Interviewer: We have an 85-residue minibinder for a YhgA family transposase from Escherichia coli.

The target sequence, possibly a single domain, is: MFCWSVETSDGDGYIYCVIEHQSSAEKNMAFRLMRYATAAMQRHLDKGYDRVPLVVPLLFYHGETSPYPYSLNWLDEFDDPQLARQLYTEAFRWWISPSYLTMRSCNIGV

The starting design is: QPVRLEPSFDEKNDELVVDIVNASSLSGVTSKGSKVSEDKITVFPNGAVAIDLNKIFKDSKIGDTVIIDLVSGSRTLRLRLRLKQ

In silico complex, binder last:
């Protein structure tokens, strides 16, 4: 695994690339790339920056299966991908009752 | 020899350069290939970008270069992929 940062032309931000190279496809590769991306985000903050950087996860693949057979969206790897999307990419409201949580969370859209 | 990636940043051109070393082991690389190409890949939230080296370098030879622009909204990151010994 490689991690590279690219400074934007305006000088105020960084775009990081997390680079993984695979000779065969792996089922949970998208989630592993997200683990690497968050580690890169943390290392950037540890250097004294006050904003979390963008990270582009790149997978270079040369296995025999084509196209790549697994989802590259890490949210698809959860038991409930719709709830994972709501939890990690949207404002999410939890109700204490599980029945109310299920009905309200599933209906907030997107 | 296994394929190995050597990434670097070209500050003059604002490009991520990835040297693909021992590239003759890729199935698409031959002594007589002549591929030069430029592609765009849209980067979506929560997703990784997969680059299939066997496909993108089909009919390529050592010394060939492929350019891939990774696009997300108004931002573009240019990748320059170079086939090396």
């Amino acid at each position: 695994m490689f991690c590279w940062s690219v400074e934007t032309s305006d000088g105020d931000g960084y775009i990081y690339c997390v680079i993984e190279h695979q000779s065969s496809a792996e089922k949970n590769m998208a989630f592993r790339l997200m683990r690497y991306a968050t580690a890169a985000m943390q290392r950037h903050l540890d250097k004294g920056y006050d904003r979390v950087p963008l990270v582009v996860p790149l997978l270079f693949y040369h296995g025999e299966t084509s196209p790549y057979p697994y989802s590259l969206n890490w949210l698809d790897e959860f038991d409930d991908p719709q709830l994972a999307r709501q939890l990690y990419t949207e404002a999410f409201r939890w109700w204490i009752s599980p029945s109310y949580l299920t009905m309200r969370s599933c209906n907030i859209g997107v | 020899q296994p394929v190995r990636l050597e990434p670097s940043f070209d500050e003059k051109n604002d490009e991520l350069v990835v040297d693909i070393v021992n590239a003759s082991s890729l199935s698409g690389v031959t002594s007589k290939g002549s591929k030069v190409s430029e592609d765009k890949i849209t980067v979506f939230p929560n997703g990784a970008v997969a680059i299939d080296l066997n496909k993108i370098f089909k009919d390529s030879k050592i010394g060939d270069t492929v350019i891939i622009d990774l696009v997300s909204g108004s931002r573009t990151l240019r990748l320059r992929l170079r086939l090396k010994q």

How does it sit?

Designer: Every structure and outcome here is a computed prediction, not a laboratory measurement. The binder's fourth strand pairs with a target strand, its Val49 and Ile51 making backbone hydrogen bonds to target Pro57, Leu59 and Tyr61. Binder Leu5, Val18, Ile51, Leu53 and Leu81 gather around target Phe60, while binder Pro7 and Leu16 rest against target Trp4.

Interviewer: What happens in the first step, L81F?

Designer: Leu81, on the binder's sixth strand, lies against target Phe60. The change is predicted to be deleterious, and no reliable binding arrangement emerges. A rigid ring may be too bulky for this crowded spot.

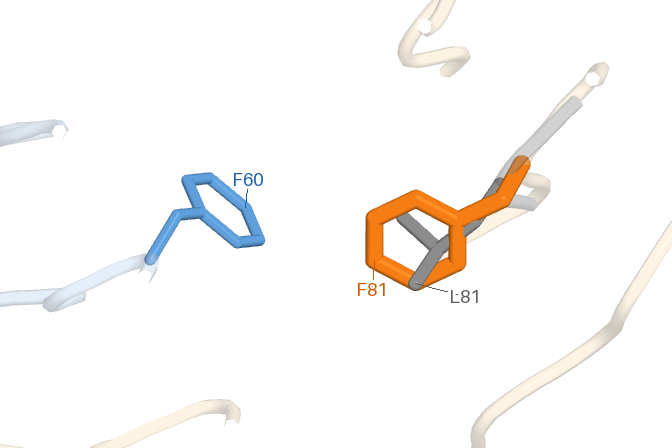
L81F is shown beside target Phe60, with the old side chain gray, the new one orange and the target blue. The close-ups each come from a single predicted structure, whose polar contacts are dashed; only those that persist from model to model count as bonds in the text.

Interviewer: And L81V, at the same Phe60 contact?

Designer: The calculation favors it, making this the current lead. Valine still touches target Phe60. Binder loop contacts also shift, with Pro45 replacing Val43 against target Val56 and Asn46 leaving target Trp74 and Leu75, but none of this clearly explains the gain.

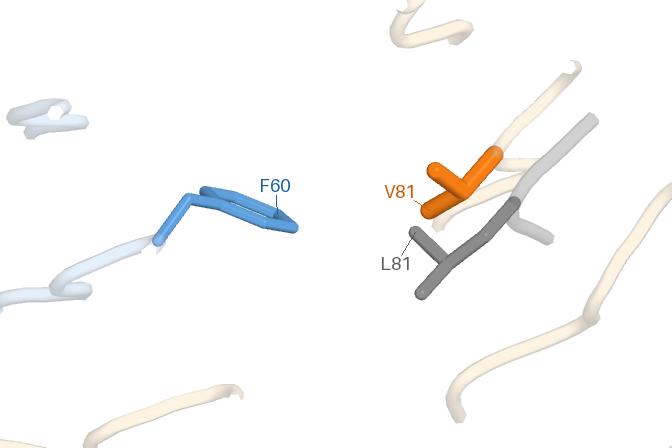
L81V is shown beside target Phe60.

Interviewer: What about L16T/L77W?

Designer: Leu16, on the second strand, meets target Trp4, and Leu77, on the sixth, meets target Val6 and Cys17. The predicted effect is strongly negative. The binder has no dependable placement, perhaps from lost nonpolar surface, added bulk or both.

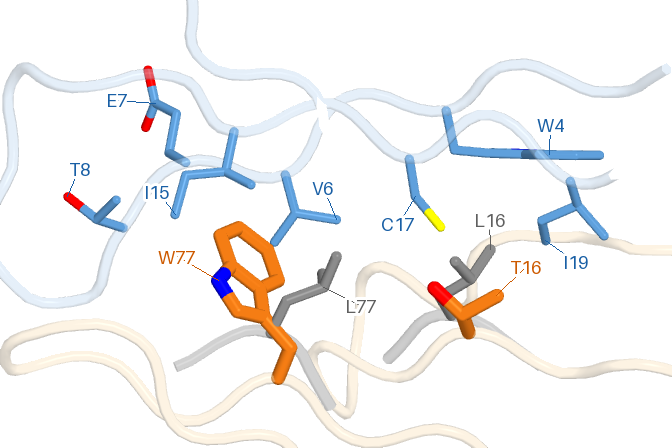
L16T/L77W is overlaid on the earlier pose, near target Trp4, Val6, Ile15 and Cys17.

Interviewer: How does P7F/I51N fare?

Designer: Pro7, on the first strand, nestles among target Phe2, Trp4 and Ile19, while Ile51 pairs with the target strand and touches its Phe60. This step is heavily disfavored, leaving the binder's position uncertain. Asparagine may bury an unsatisfied polar group, though crowding by phenylalanine could also matter.

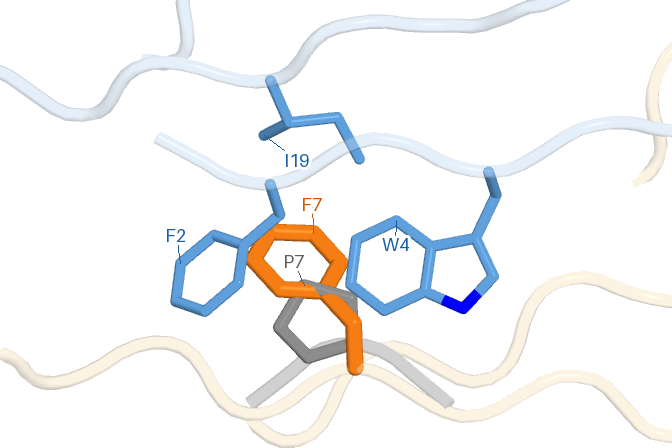
P7F is overlaid on the earlier pose, with target Phe2, Trp4 and Ile19.

Interviewer: And S8L/L70G?

Designer: Ser8, on the first strand, grazes target Trp4, and Leu70, on the fifth, contacts target Val56 and Leu58. The variant is far inferior by the score, with no convincing complex. Glycine removes a nonpolar side chain and could loosen the strand, but its effect isn't isolated.

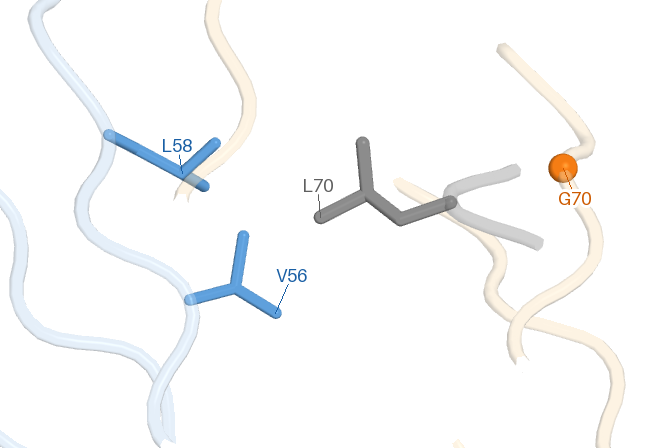
L70G is overlaid on the earlier pose, with target Val56 and Leu58.

Interviewer: What does L26E do?

Designer: Leu26 reaches from a binder loop to target His62. The change is disfavored by the calculation. Glutamate finds no lasting partner on the target, although binder Asn54 gains a hydrogen bond to the backbone of target Gly63. Nonpolar cover seems to suit that histidine better than a nearby charge.

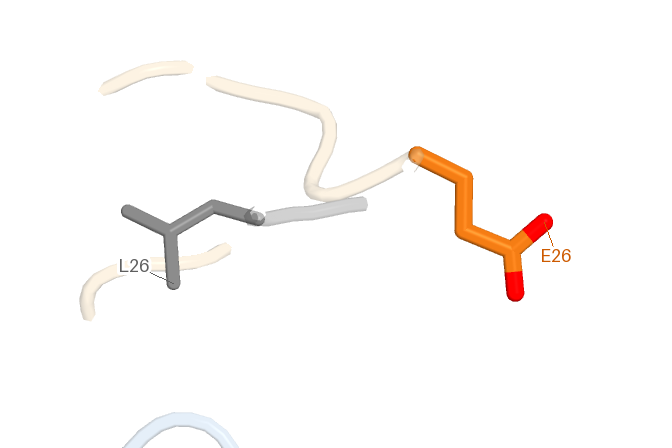
L26E is shown with the old binder overlaid on the new pose and no target residue close enough to draw.

Interviewer: And D52W?

Designer: Asp52, on the binder's pairing strand, hydrogen-bonds to target Ser66. Tryptophan is predicted to be highly deleterious, and the binder can't be placed reliably. The large ring may not fit beside the paired strands.

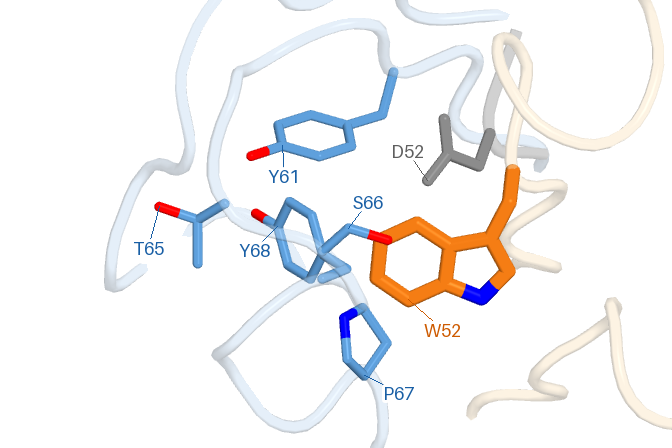
D52W is overlaid on the earlier pose, near target Tyr61, Ser66 and Tyr68.

Interviewer: Where does I51D/V81I take us?

Designer: Binder Ile51 and Val81 both lean on target Phe60, and the backbone of Ile51 bonds to target Leu59 and Tyr61. By the score, the pair is much inferior to the current lead, and no credible complex forms. Burying aspartate's charge in a nonpolar cluster is the likelier cause, although the isoleucine at 81 could contribute.

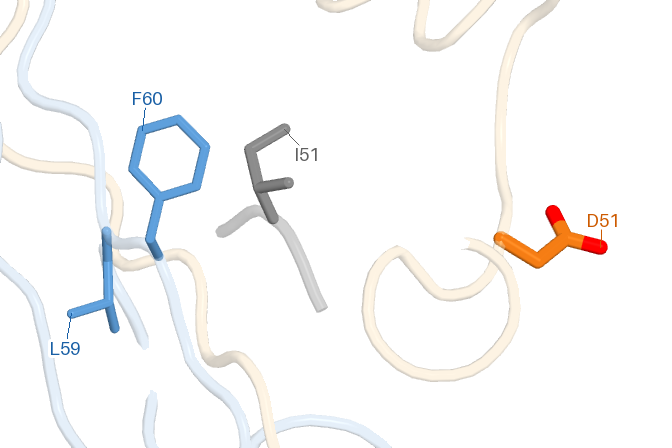
I51D is overlaid on the earlier pose, with target Leu59 and Phe60.

Interviewer: What comes of E38T/A50L?

Designer: Glu38, on the third strand, has no stable target contact, and Ala50, on the fourth, only brushes target Leu59, Tyr68 and Leu72. The predicted effect is positive, so both changes join Val81 in the current lead. Leu50 presses against those residues and target Tyr61, while Thr38 stays off the interface. Binder Val43 and Asn46 regain their contacts, and Asp52 loses its hydrogen bond. Filling a nonpolar hollow is the likely benefit, though neither change is tested alone.

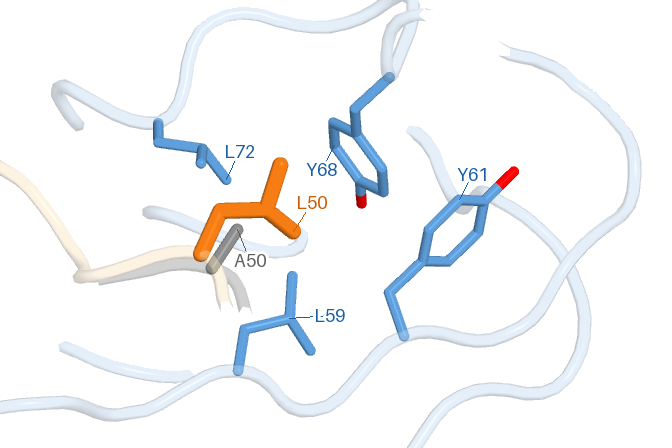
A50L is shown among target Leu59, Tyr61, Tyr68 and Leu72.

Interviewer: How about N54H/V81E?

Designer: Asn54, in the binder's helix, hydrogen-bonds to the backbone of target His62 and Gly63, and Val81 touches target Phe60. The calculation strongly disfavors the pair and yields no trustworthy arrangement. Histidine could disrupt those bonds, and glutamate could bring charge into the nonpolar cluster.

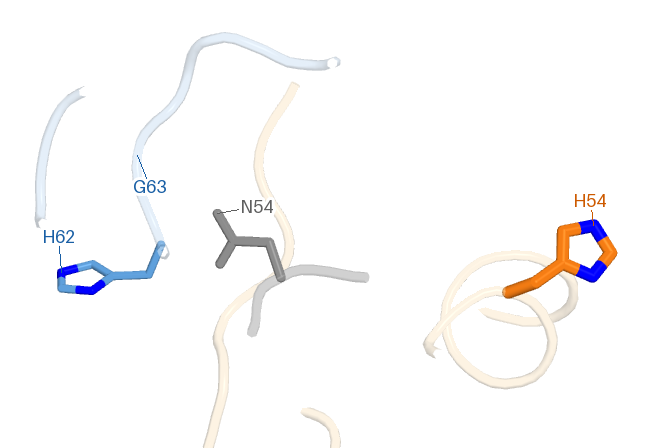
N54H is overlaid on the earlier pose, with target His62 and Gly63.

Interviewer: What is the effect of P7A/K55R?

Designer: Pro7 still sits among target Phe2, Trp4 and Ile19, and Lys55, in the binder's helix, skims target Ser66 and Pro67. The step is predicted to be about neutral, so the current lead stays. Ala7 only grazes target Ile19, and Arg55 makes no persistent contact. Proline's packing therefore looks dispensable, at least in this combination.

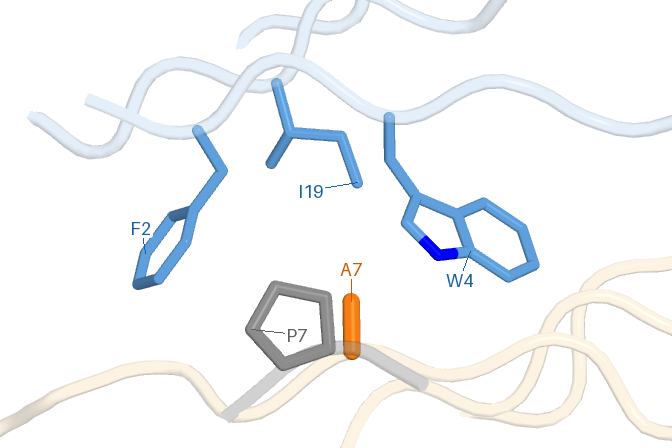
P7A is shown with target Phe2, Trp4 and Ile19.

Interviewer: And F44D/S72I?

Designer: Neither Phe44, in a binder loop, nor Ser72, on its fifth strand, has a regular partner on the target. The pair is predicted to be beneficial, and both changes enter the current lead. Ile72 reaches target Ile15 and Val56, Asp44 lightly touches target Asn73, and binder Leu53 returns to target Phe60. Isoleucine probably extends the nonpolar interface across two target strands, though replacing a possibly exposed phenylalanine may help too.

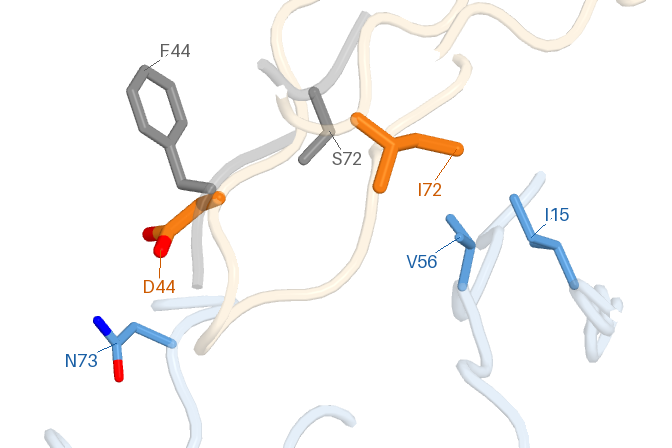
F44D/S72I is shown with target Ile15, Val56 and Asn73.

Interviewer: How does R75N/L77W compare?

Designer: Both lie on the binder's sixth strand, Arg75 against target Thr8 and Leu77 against target Val6. Here the predicted effect is negative. Asn75 lets go of the target, while Trp77 keeps target Val6 and adds Ile15. Both variants carrying this tryptophan lose ground, which suggests an awkward fit, but each has a second change that could be responsible.

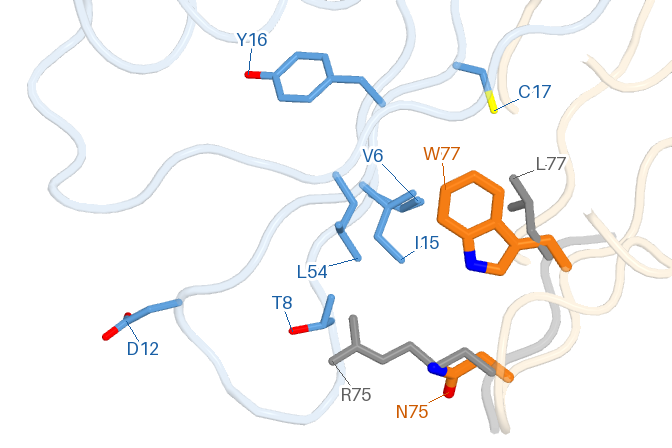
R75N/L77W is shown near target Val6, Thr8, Ile15 and Cys17.

Interviewer: What about V81L, which restores the starting residue?

Designer: Val81 rests on target Phe60, and the calculation finds the reversal essentially neutral, so valine stays in the current lead. Leucine touches the same ring, and binder Leu79 replaces Leu70 against target Leu58. Valine's earlier advantage seems to depend on the surrounding sequence, with either aliphatic residue now serving.

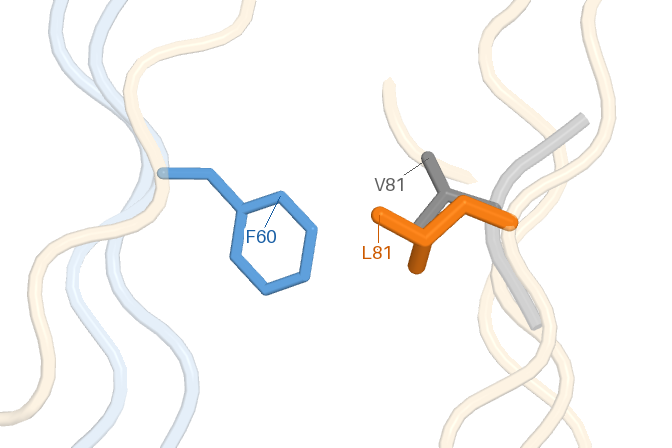
V81L is shown beside target Phe60.

Interviewer: And L5M/L53W?

Designer: Leu5, on the first strand, touches target His21 and Phe60. Leu53, in the binder's helix, touches target Phe60 and His62 and makes a backbone bond to target Tyr61. The variant is inferior by the score. Both new side chains reach further, Met5 to target Ile19 and Trp53 to target His21 and Tyr61. However, binder Val3 loses target His21 and His62, and Pro7 loses target Ile19. The larger residues may gain their contacts by pushing neighbors away.

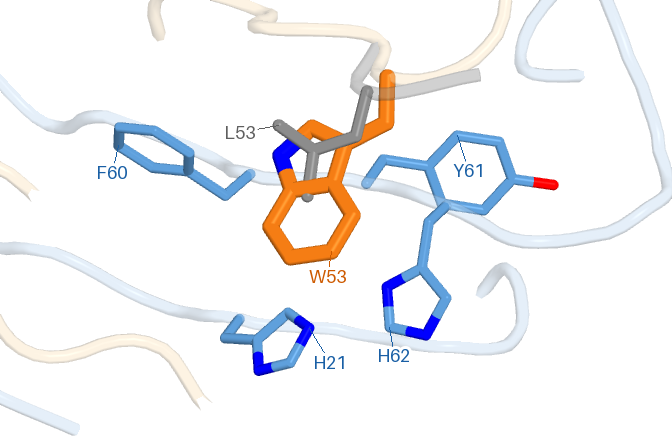
L53W is shown among target His21, Phe60, Tyr61 and His62.

Interviewer: What happens with L5Q/I51Y?

Designer: Binder Leu5 and Ile51 both border target Phe60, with Leu5 also on target His21. Together the changes are predicted to be severely deleterious. Gln5 and Tyr51 keep the same partners, including the backbone bonds, but binder Leu70 leaves target Leu58 and binder Leu79 leaves target Phe60. Those losses only partly explain so large a drop. Polar groups and a bulky ring may touch the right residues yet suit them poorly.

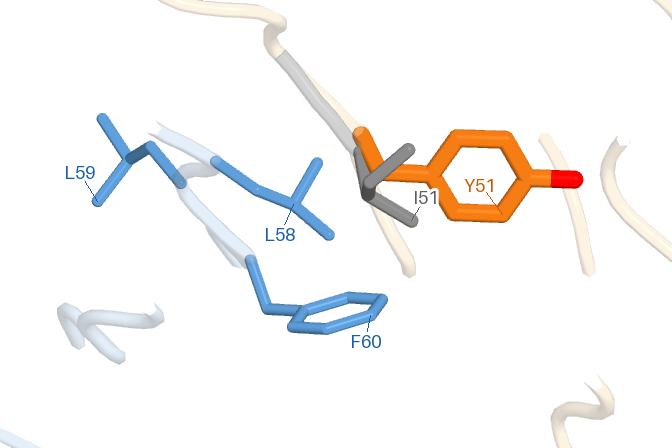
I51Y is shown with target Leu58, Leu59 and Phe60.

Interviewer: How does V3L/V18R do?

Designer: Val3, in the binder's opening loop, meets target His21 and His62, and Val18, on its second strand, meets target Phe60. The calculation disfavors this step. Leu3 keeps only His21, and Arg18 turns to target Trp4, while binder Ile20 moves onto Phe60. Binder Pro7 and Leu16 lose target Ile19, and Leu26 loses target His62. A long, charged side chain plausibly unsettles the cluster, though the leucine may share the blame.

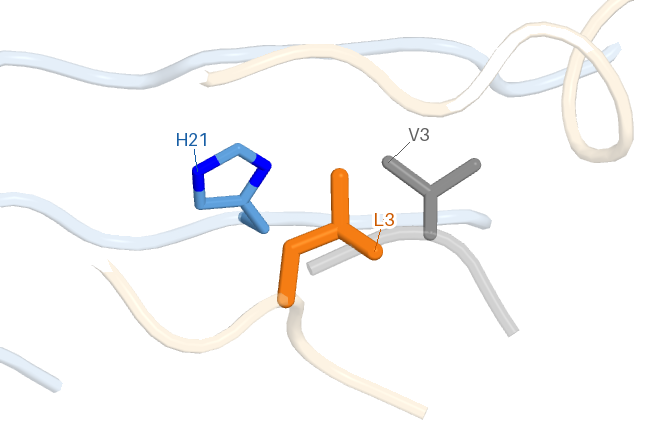
V3L is shown beside target His21, with the old binder overlaid on the new pose.

Interviewer: And L16N/V18S?

Designer: On that same second strand, Leu16 covers target Trp4, Cys17 and Ile19, and Val18 adjoins target Phe60. The predicted effect is sharply negative. Neither new residue holds a target contact, the binder shifts position, and its Val3 and Leu5 come away from target His21. Two smaller, polar side chains probably cannot cover this nonpolar surface.

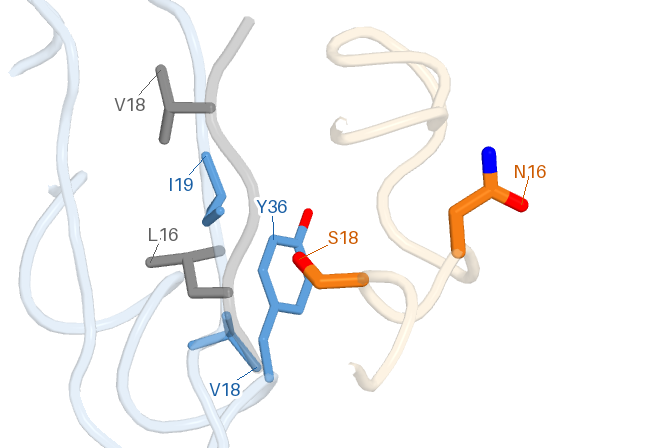
L16N/V18S is shown near target Val18, Ile19 and Tyr36, with the old binder overlaid on the new pose.

Interviewer: Which design is best overall?

Designer: The one carrying E38T/F44D/A50L/S72I/L81V. It is far superior to the starting design by the score, and its interface is predicted with confidence.

Its sequence is: QPVRLEPSFDEKNDELVVDIVNASSLSGVTSKGSKVSTDKITVDPNGAVLIDLNKIFKDSKIGDTVIIDLVIGSRTLRLRVRLKQ

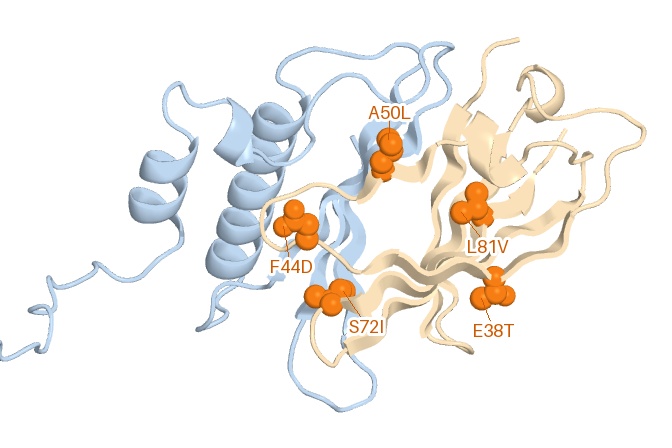
The whole final complex is shown with the target pale blue, the binder pale orange and the side chains that differ from the start as orange spheres.

Interviewer: So what does this target want from a binder?

Designer: The predictions favor a binder strand paired with the target backbone from Pro57 to Tyr61, surrounded by medium-sized aliphatic side chains. Binder Leu5, Val18, Ile51, Leu53, Leu79 and valine or leucine at 81 enclose target Phe60, Leu16 covers target Trp4, and Leu70 meets target Leu58. The favored designs extend that surface with leucine at 50, toward target Tyr61, Tyr68 and Leu72, and isoleucine at 72, toward target Ile15 and Val56. Around target His62, they keep nonpolar contacts from binder Val3 and Leu26 and hydrogen bonds from Asn54. Binder positions 7 and 55 appear to allow some variation.

The predictions disfavor variants that put polar or charged residues into the nonpolar core, strip the side chain from position 70, or place large aromatic rings at 51, 52, 53, 77 or 81. Much of that evidence comes from paired changes, so the pattern is firmer than any single assignment: fill open nonpolar space with a modest side chain that leaves its neighbors in place.